# Nanobody edits at the interface with a prophage protein

The target is a prophage protein from Lactobacillaceae, and the sequence used here may represent a single domain of it. The binding site includes a strand running through G43, E44, V45 and Y46, the nearby residues D51 and P63, and a largely hydrophobic loop from L27 to F32. The binder is a 125-residue nanobody (VHH).

Target sequence: MKYRKTELVDAEQFDGSDEMAKKYKMLELLPFAGNWSINTFQGEVYVHVGDWIATSVDGEHWPIADDVFKRTYEPVEEK

Starting binder sequence: QVQLVESGGGVVQPGRSLRLSCAASGSLLDLDSIGWYRQAPGKQRELVASIDVASGTPNYADSVKGRFTISRDNSKNTMYLQMNSLKPEDTAVYYCYALKIIGIIGGNLLLRFYWGQGTQVTVSS

This is the structural model for those sequences.
Amino acid sequence: MKYRKTELVDAEQFDGSDEMAKKYKMLELLPFAGNWSINTFQGEVYVHVGDWIATSVDGEHWPIADDVFKRTYEPVEEK
Amino acid sequence: QVQLVESGGGVVQPGRSLRLSCAASGSLLDLDSIGWYRQAPGKQRELVASIDVASGTPNYADSVKGRFTISRDNSKNTMYLQMNSLKPEDTAVYYCYALKIIGIIGGNLLLRFYWGQGTQVTVSS
Repeated sequence: MKYRKTELVDAEQFDGSDEMAKKYKMLELLPFAGNWSINTFQGEVYVHVGDWIATSVDGEHWPIADDVFKRTYEPVEEK
Repeated sequence: QVQLVESGGGVVQPGRSLRLSCAASGSLLDLDSIGWYRQAPGKQRELVASIDVASGTPNYADSVKGRFTISRDNSKNTMYLQMNSLKPEDTAVYYCYALKIIGIIGGNLLLRFYWGQGTQVTVSS
């Protein structure tokens, strides 16, 4: 039996900017290398530039690799 | 399990030097990254300097390049931050850290940070 999740997520592709890192309270791991981490409910997770940062309705953030995001998520029409 | 203890913080005048030390309870060679972050009042914690453990390569934030030097003594499980030509903008709580890659979750690396308790550095006239 196949099931579809009913919750939508917001997602934004990480561009490596200081503004976006500050928005998601990310921690830079190496200067100028585009290596960051983000706190998730499962722990601290490494983030690459080009990963998508998903946000749940509960405000949880987590990264998704670009290739995984593109094959597992589709956009929905905004209201 | 790694415990980190910083020392060497204090109050100094602009242009002076301080050396911070961070003693580790376990081997620094078993880690993936080690170094220093700092946090000024009202700002987010920022990376100051790091060492990639495998290569030994140091890295620095632009704001400290040429003034700060990170080093380690693996026989003492201790890392150091030499801070020269200190500026008021360097005032912050300095935290040593260690980082270990402990797994993969959802295709991304899962990390474990170990933090010291922090040492205050104040640069004022």

All structures are computed rather than measured, and every effect on binding is a prediction drawn from them. Residues are numbered sequentially along each chain, not by an antibody numbering scheme. Each mutant is made from, and compared with, the parent sequence, meaning the best design up to that point.

In the starting model, the binder's CDR3 pairs with the target strand through backbone hydrogen bonds, L109 with target Y46 and L111 with target E44. Binder framework residues Y37, L47, D62 and W115 meet the target loop, and binder Q44 reaches target K22.

## CDR3 on either side of the strand pairing

Introducing F113Y into the binder lowers its predicted affinity for the target. The original phenylalanine rests against target L27, L29 and E44. Tyrosine keeps L27 and E44 and forms a hydrogen bond with target S37, but loses L29. Elsewhere, binder Q44 loses its hydrogen bond to the target K22 backbone, and binder L47 and D62 lose target P31 and F32, respectively. The new hydrogen bond apparently does not repay these losses, and F113 stays.

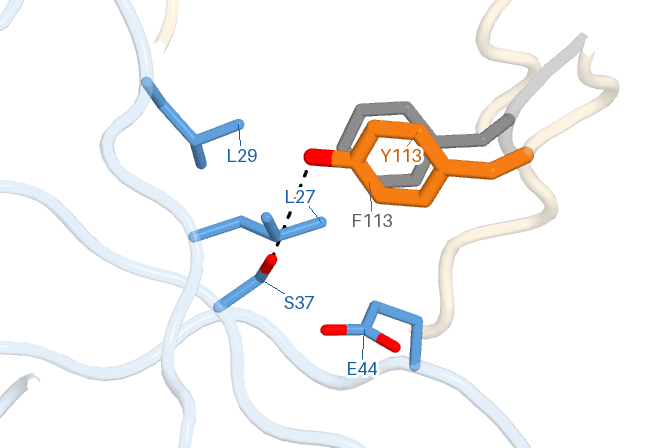
F113Y is shown near target L27, L29, S37 and E44, with the old side chain in gray, the new one in orange and target residues in blue. Throughout, dashed lines are the polar contacts of just the one model drawn; some don't hold up in repeat predictions, and the text doesn't count them.

With N108H, modeled target engagement improves relative to the parent sequence. The asparagine contacts target V45 and P63 and forms hydrogen bonds with D51 and the Y46 backbone. Histidine gives up the bond to Y46, keeps the rest, and also lies against target D51, I64 and A65. Its ring probably covers more of this surface while still offering a polar partner to the aspartate. N108H is carried forward.

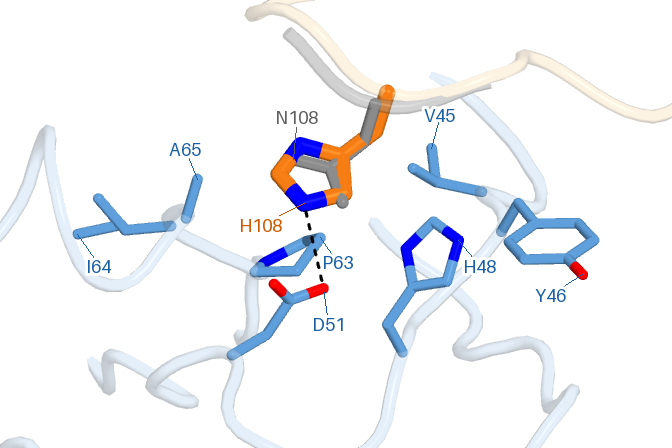
N108H is shown with target V45, Y46, D51, P63, I64 and A65.

When F113E is applied, binding to the target should weaken. Glutamate forms a hydrogen bond with target S37, but loses the phenylalanine's contacts with L27 and L29 and places a negative charge beside target E44. Binder Y97 gains contact with target L27. Lost hydrophobic contact and charge repulsion are both plausible costs, and the edit is dropped.

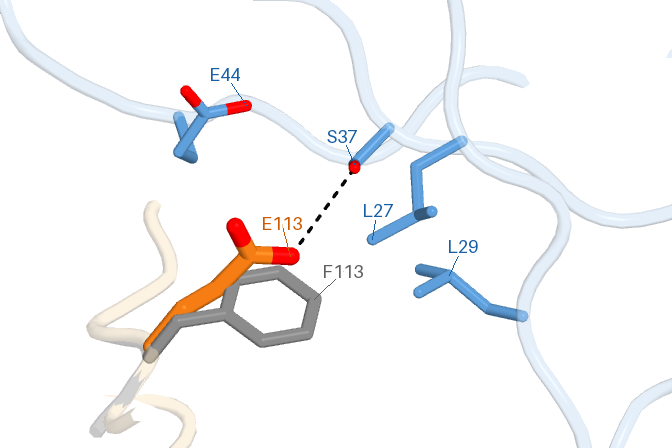
F113E is shown with target L27, L29, S37 and E44.

If F113Q is made, binding is likely to be far poorer. Glutamine also bonds to target S37 and touches E44 while losing both leucines. Because it is neutral, repulsion cannot be the only way to lose ground here, and the contacts do not explain why it fares worse than glutamate. F113 is retained.

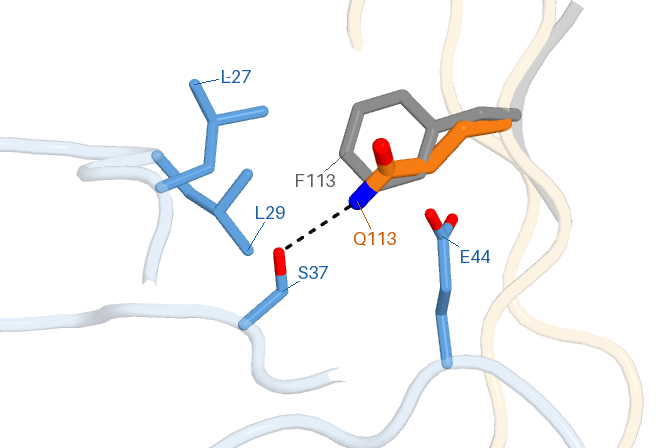
F113Q is shown beside target L27, L29, S37 and E44.

Introducing F113R raises the binder's predicted affinity. Arginine likewise gives up target L27 and L29, but it lies along target E44 and forms a salt bridge with it. Binder H108 loses contact with target V45. The comparison suggests that the phenylalanine's hydrophobic contacts can be traded for a well-placed charge pair, whereas a hydrogen bond to S37 is insufficient. F113R joins N108H in the parent sequence.

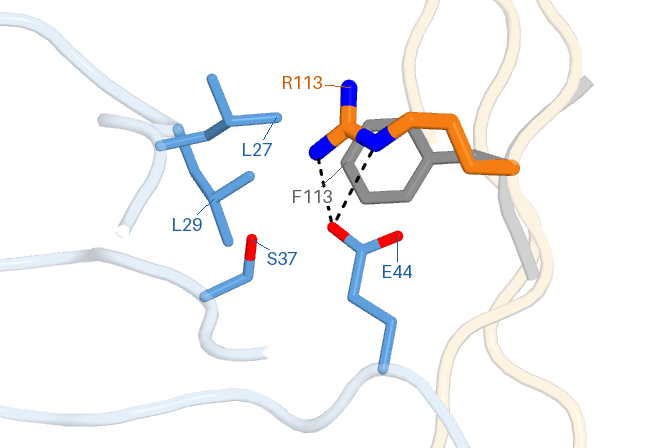
F113R is shown among target L27, L29, S37 and E44.

## CDR3 along the target strand

For I104P, computed target engagement is reduced relative to the parent sequence. Neither isoleucine nor proline makes a lasting target contact at this position. Binder H108 regains target V45, while binder L109 loses its packing against target Y46. Proline restricts the backbone and removes an amide hydrogen, so it may act indirectly by reshaping CDR3. I104 is kept.

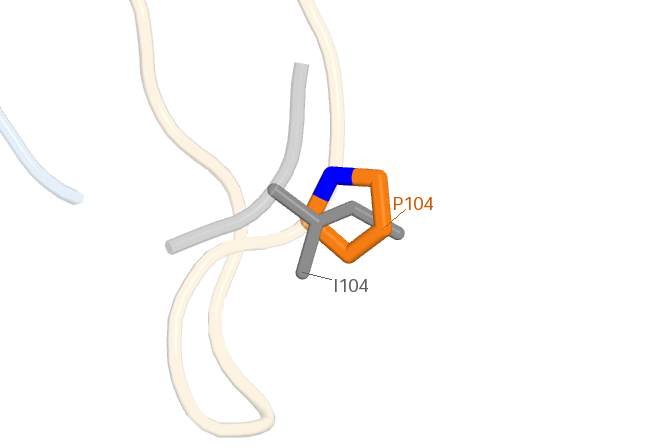
I104P is shown in close-up, with no target residue near enough to be drawn.

When L111F is applied, binding is expected to weaken. The leucine sits against target E44 and Y46. Phenylalanine preserves the backbone hydrogen bond with E44 and the contact with Y46, but trades packing against E44 for target L29 and V45. Binder L47 loses target L29, and binder L109 loses its packing against Y46. The larger ring may displace its neighbors, and the edit is not retained.

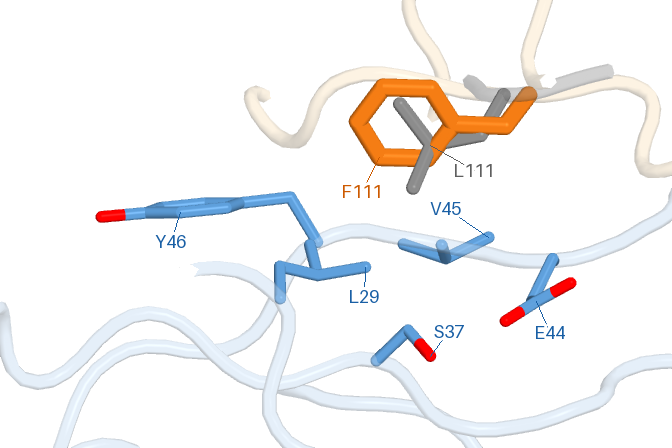
L111F is shown with target L29, E44, V45 and Y46.

If L109N is made, binding is likely to be poorer. Both residues pair with the backbone of target Y46 and lie against that residue, and binder L111 gains target V45. These contacts do not explain the decline. Asparagine's modest preference for strand conformations could contribute, but this is only an inference. L109 stays.

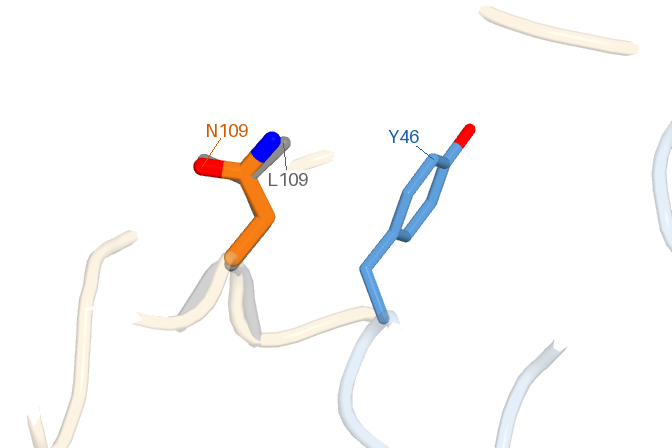
L109N is shown next to target Y46.

Introducing L110I sharply lowers predicted affinity. Leucine rests on target G43, whereas isoleucine loses that contact and only grazes E44 and V45. Binder H108 regains target V45. Glycine has no side chain, so a partner can approach its backbone closely, and isoleucine's branch near its own backbone may spoil that fit. The parent sequence keeps L110.

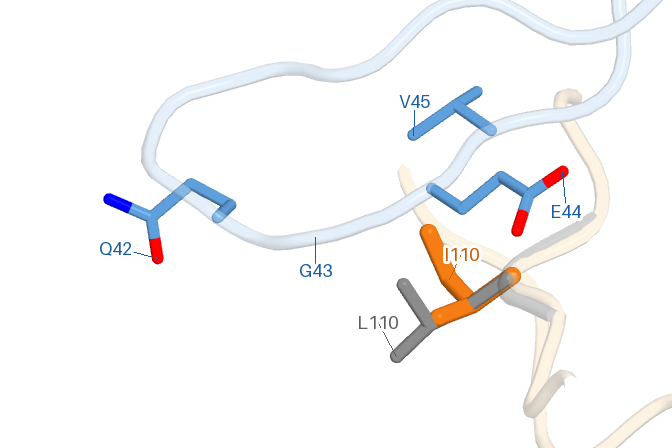
L110I is shown with target Q42, G43, E44 and V45.

## Where CDR3 and CDR2 meet the target loop

With R113S, modeled engagement falls far below that of the parent sequence. Serine forms a hydrogen bond with target E44, but loses the arginine's salt bridge and packing. Binder S50, Y97 and H108 gain target L30, L27 and V45, respectively, while binder L47 loses L29 and P31 and binder D62 loses F32. A short, neutral side chain seems to supply neither the charge pairing of arginine nor the hydrophobic coverage of phenylalanine. R113 is retained.

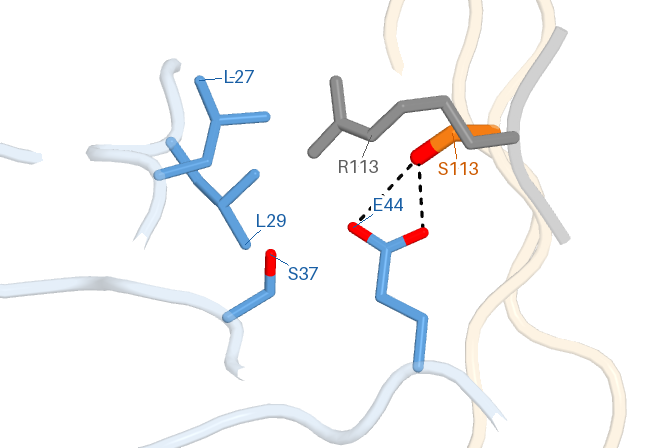
R113S is shown with target L27, L29, S37 and E44.

When N59S is applied, binding should remain about the same. Asparagine and serine at this CDR2 position both touch target P31, which suggests that the contact does not depend on the amide group. The parent sequence is unchanged.

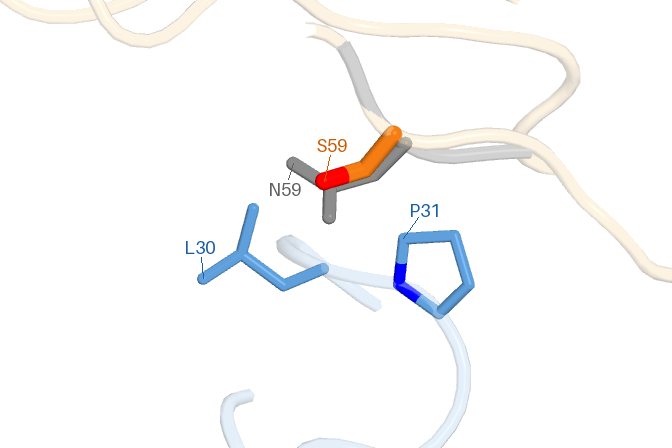
N59S is shown beside target L30 and P31.

If L111K is made, binding is likely to be far poorer. The leucine pairs with the target E44 backbone and lies against E44 and Y46, but the lysine mutant yields no reliable bound arrangement, so its contacts cannot be assigned. A charge may be poorly tolerated in this hydrophobic position, even with E44 nearby. L111 stays.

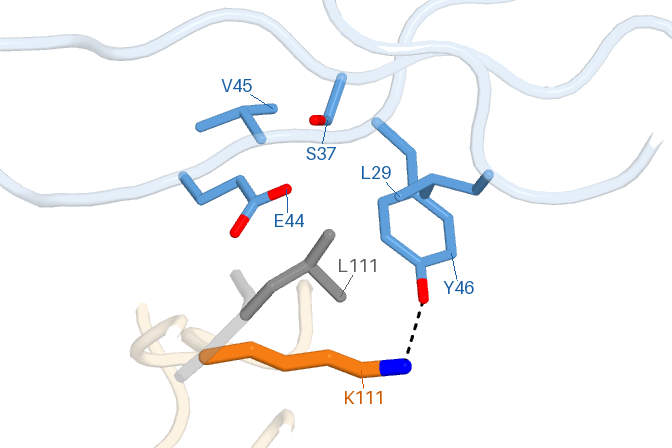
L111K is shown with target L29, S37, E44, V45 and Y46.

Introducing S33Q, S50G and L109E together raises predicted affinity. In CDR1, S33 has no persistent target contact, whereas Q33 reaches target L30 and forms a hydrogen bond with its backbone. In CDR2, S50 brushes target L29 and L30, and G50 brushes only L30. E109 keeps the leucine's backbone pairing and packing with target Y46.

Contacts along the target loop also shift. Binder L47 and N59 exchange P31 for F32, L47 gains E28, and binder D62 loses F32. The new hydrogen bond and the space freed by glycine may help seat the loop, but no edit can be credited separately. All three are carried forward.

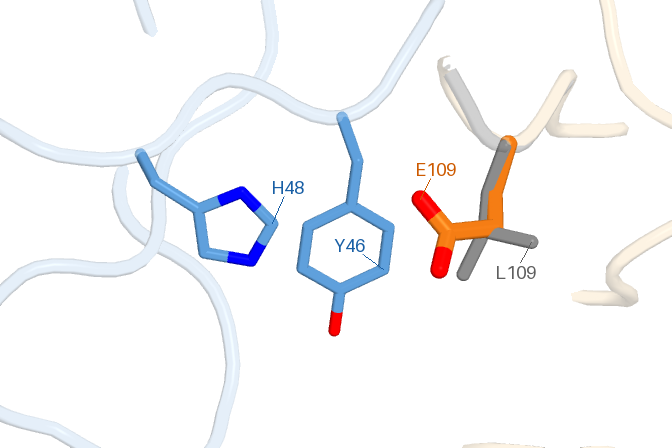
L109E is shown with target Y46 and H48.

For G50R, computed engagement is greatly reduced relative to the parent sequence. Arginine makes fuller contact with target L30 than glycine does, and binder I101 and L111 gain target Y46 and L29, respectively. However, binder Y37 loses both target L27 and its hydrogen bond to the E28 backbone, and binder Q44 loses its packing against target K22. The bulky, charged side chain probably pushes the target loop away from the framework. G50 is kept.

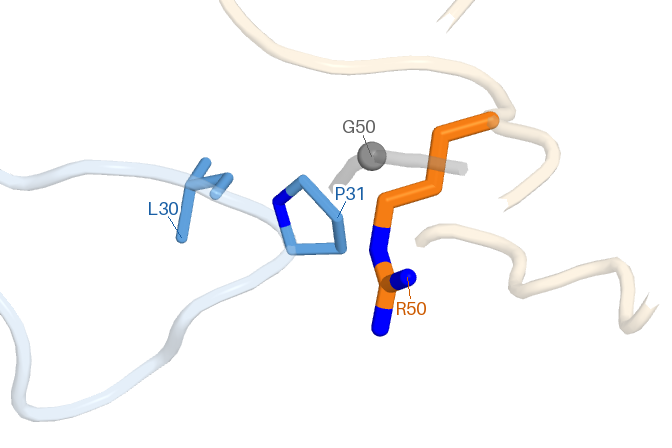
G50R is shown near target L30 and P31.

## The CDR3 face over target Q42 to Y46

When E109W is applied, binding should stay about the same. Tryptophan, like glutamate, pairs with the target Y46 backbone and lies against that residue. Similar outcomes for such different side chains suggest that this position contributes mainly through its backbone, although the asparagine mutant indicates limits to that tolerance. E109 is retained.

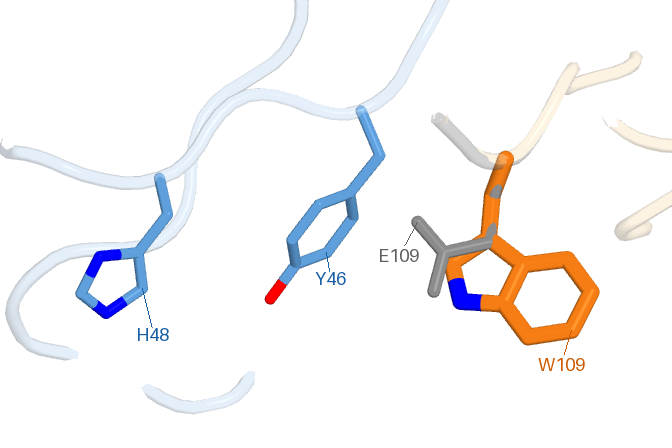
E109W is shown beside target Y46 and H48.

If I105L is made, binding is likely to be comparable. Isoleucine contacts target Q42, and leucine keeps that contact while also reaching V45. Either aliphatic shape appears to fit, and the added contact brings no clear predicted benefit. I105 stays.

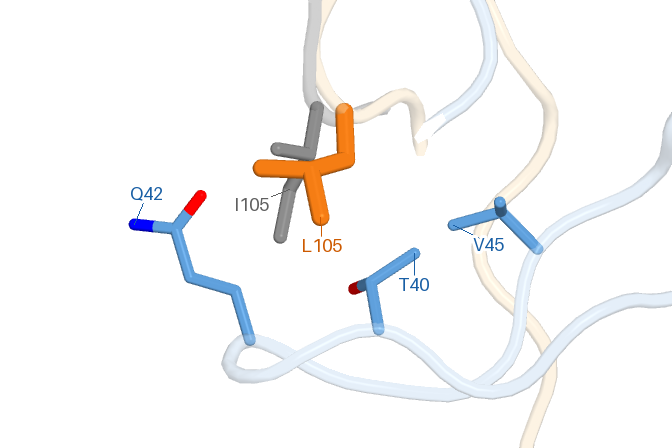
I105L is shown with target T40, Q42 and V45.

Introducing Q33F, I105T and L111D together greatly lowers predicted affinity. In the parent sequence, Q33 bonds to the target L30 backbone, I105 touches Q42, and L111 lies against E44, V45 and Y46. The mutant cannot be placed reliably on the target. The edits remove a hydrogen bond donor, shrink a hydrophobic side chain and add a negative charge, and this mutant alone cannot separate their effects. None is retained.

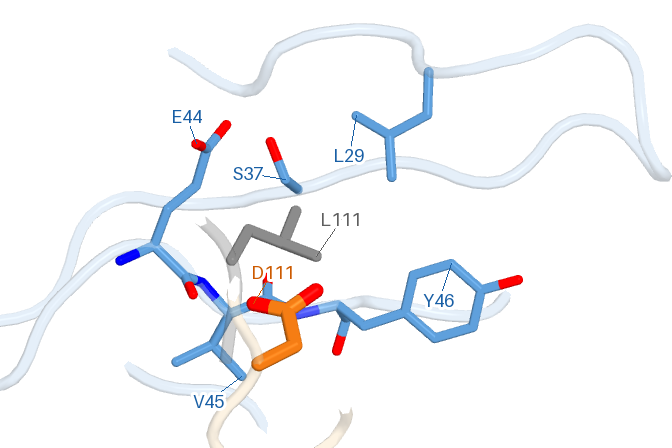
L111D, as part of the combined mutant, is shown with target L29, S37, E44, V45 and Y46.

With L111D alone, modeled engagement is also far below that of the parent sequence, again without a dependable bound arrangement. This edit is therefore sufficient to produce such a loss, leaving the effects of Q33F and I105T unknown. Aspartate would put a negative charge near target E44, but the lysine result suggests a broader problem with replacing this hydrophobic side chain by a charged one. L111 is kept.

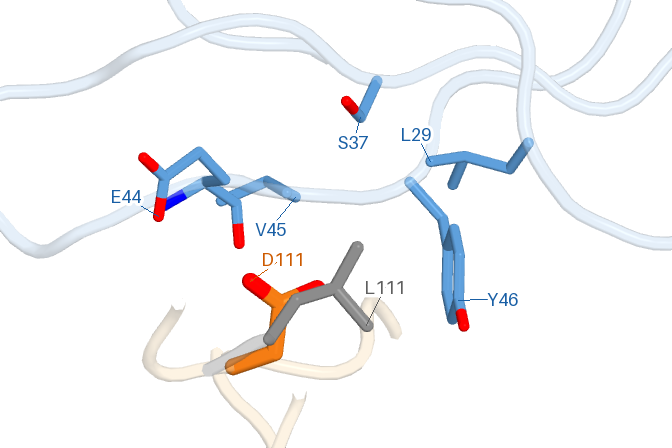
L111D alone is shown with target L29, S37, E44, V45 and Y46.

## The assembled interface

The best design carries S33Q, S50G, N108H, L109E and F113R. It is predicted to bind far better than the starting design, and its interface is modeled with confidence.

Final binder sequence: QVQLVESGGGVVQPGRSLRLSCAASGSLLDLDQIGWYRQAPGKQRELVAGIDVASGTPNYADSVKGRFTISRDNSKNTMYLQMNSLKPEDTAVYYCYALKIIGIIGGHELLRRYWGQGTQVTVSS

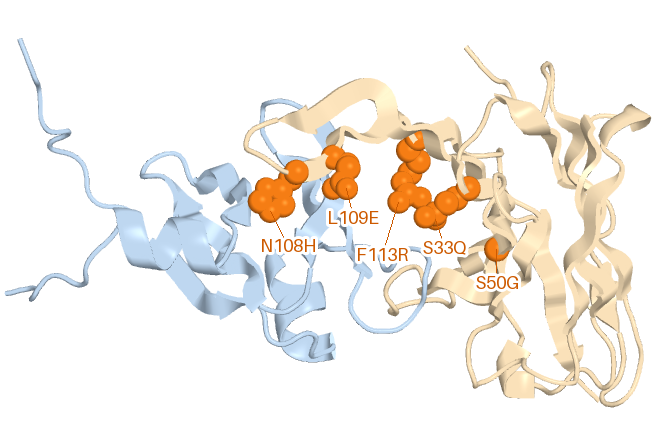
The whole final complex is shown with the target in pale blue, the binder in pale orange and the side chains that differ from the start as orange spheres.

The predictions favor a CDR3 that pairs backbone to backbone with target E44 and Y46, with leucine at binder position 110 over target G43 and leucine at 111 against E44, V45 and Y46. On one side, they favor histidine at 108, which covers target P63 to A65 and bonds to D51. On the other, they favor arginine at 113, which forms a salt bridge with target E44. Position 109 accepts glutamate or tryptophan, 105 isoleucine or leucine, and 59 asparagine or serine.

The target loop is held in the model by binder Y37, L47, N59, A61 and W115, with binder Q44 at target K22, although most of these positions are untested. Q33 and G50 are favored beside target L30, but their benefit is seen only in combination with each other and E109.

The predictions disfavor a charge or a phenylalanine ring at 111, isoleucine at 110, asparagine at 109, proline at 104 and a bulky arginine at 50. At 113, they disfavor acidic or neutral polar side chains, which give up hydrophobic contact without gaining the salt bridge.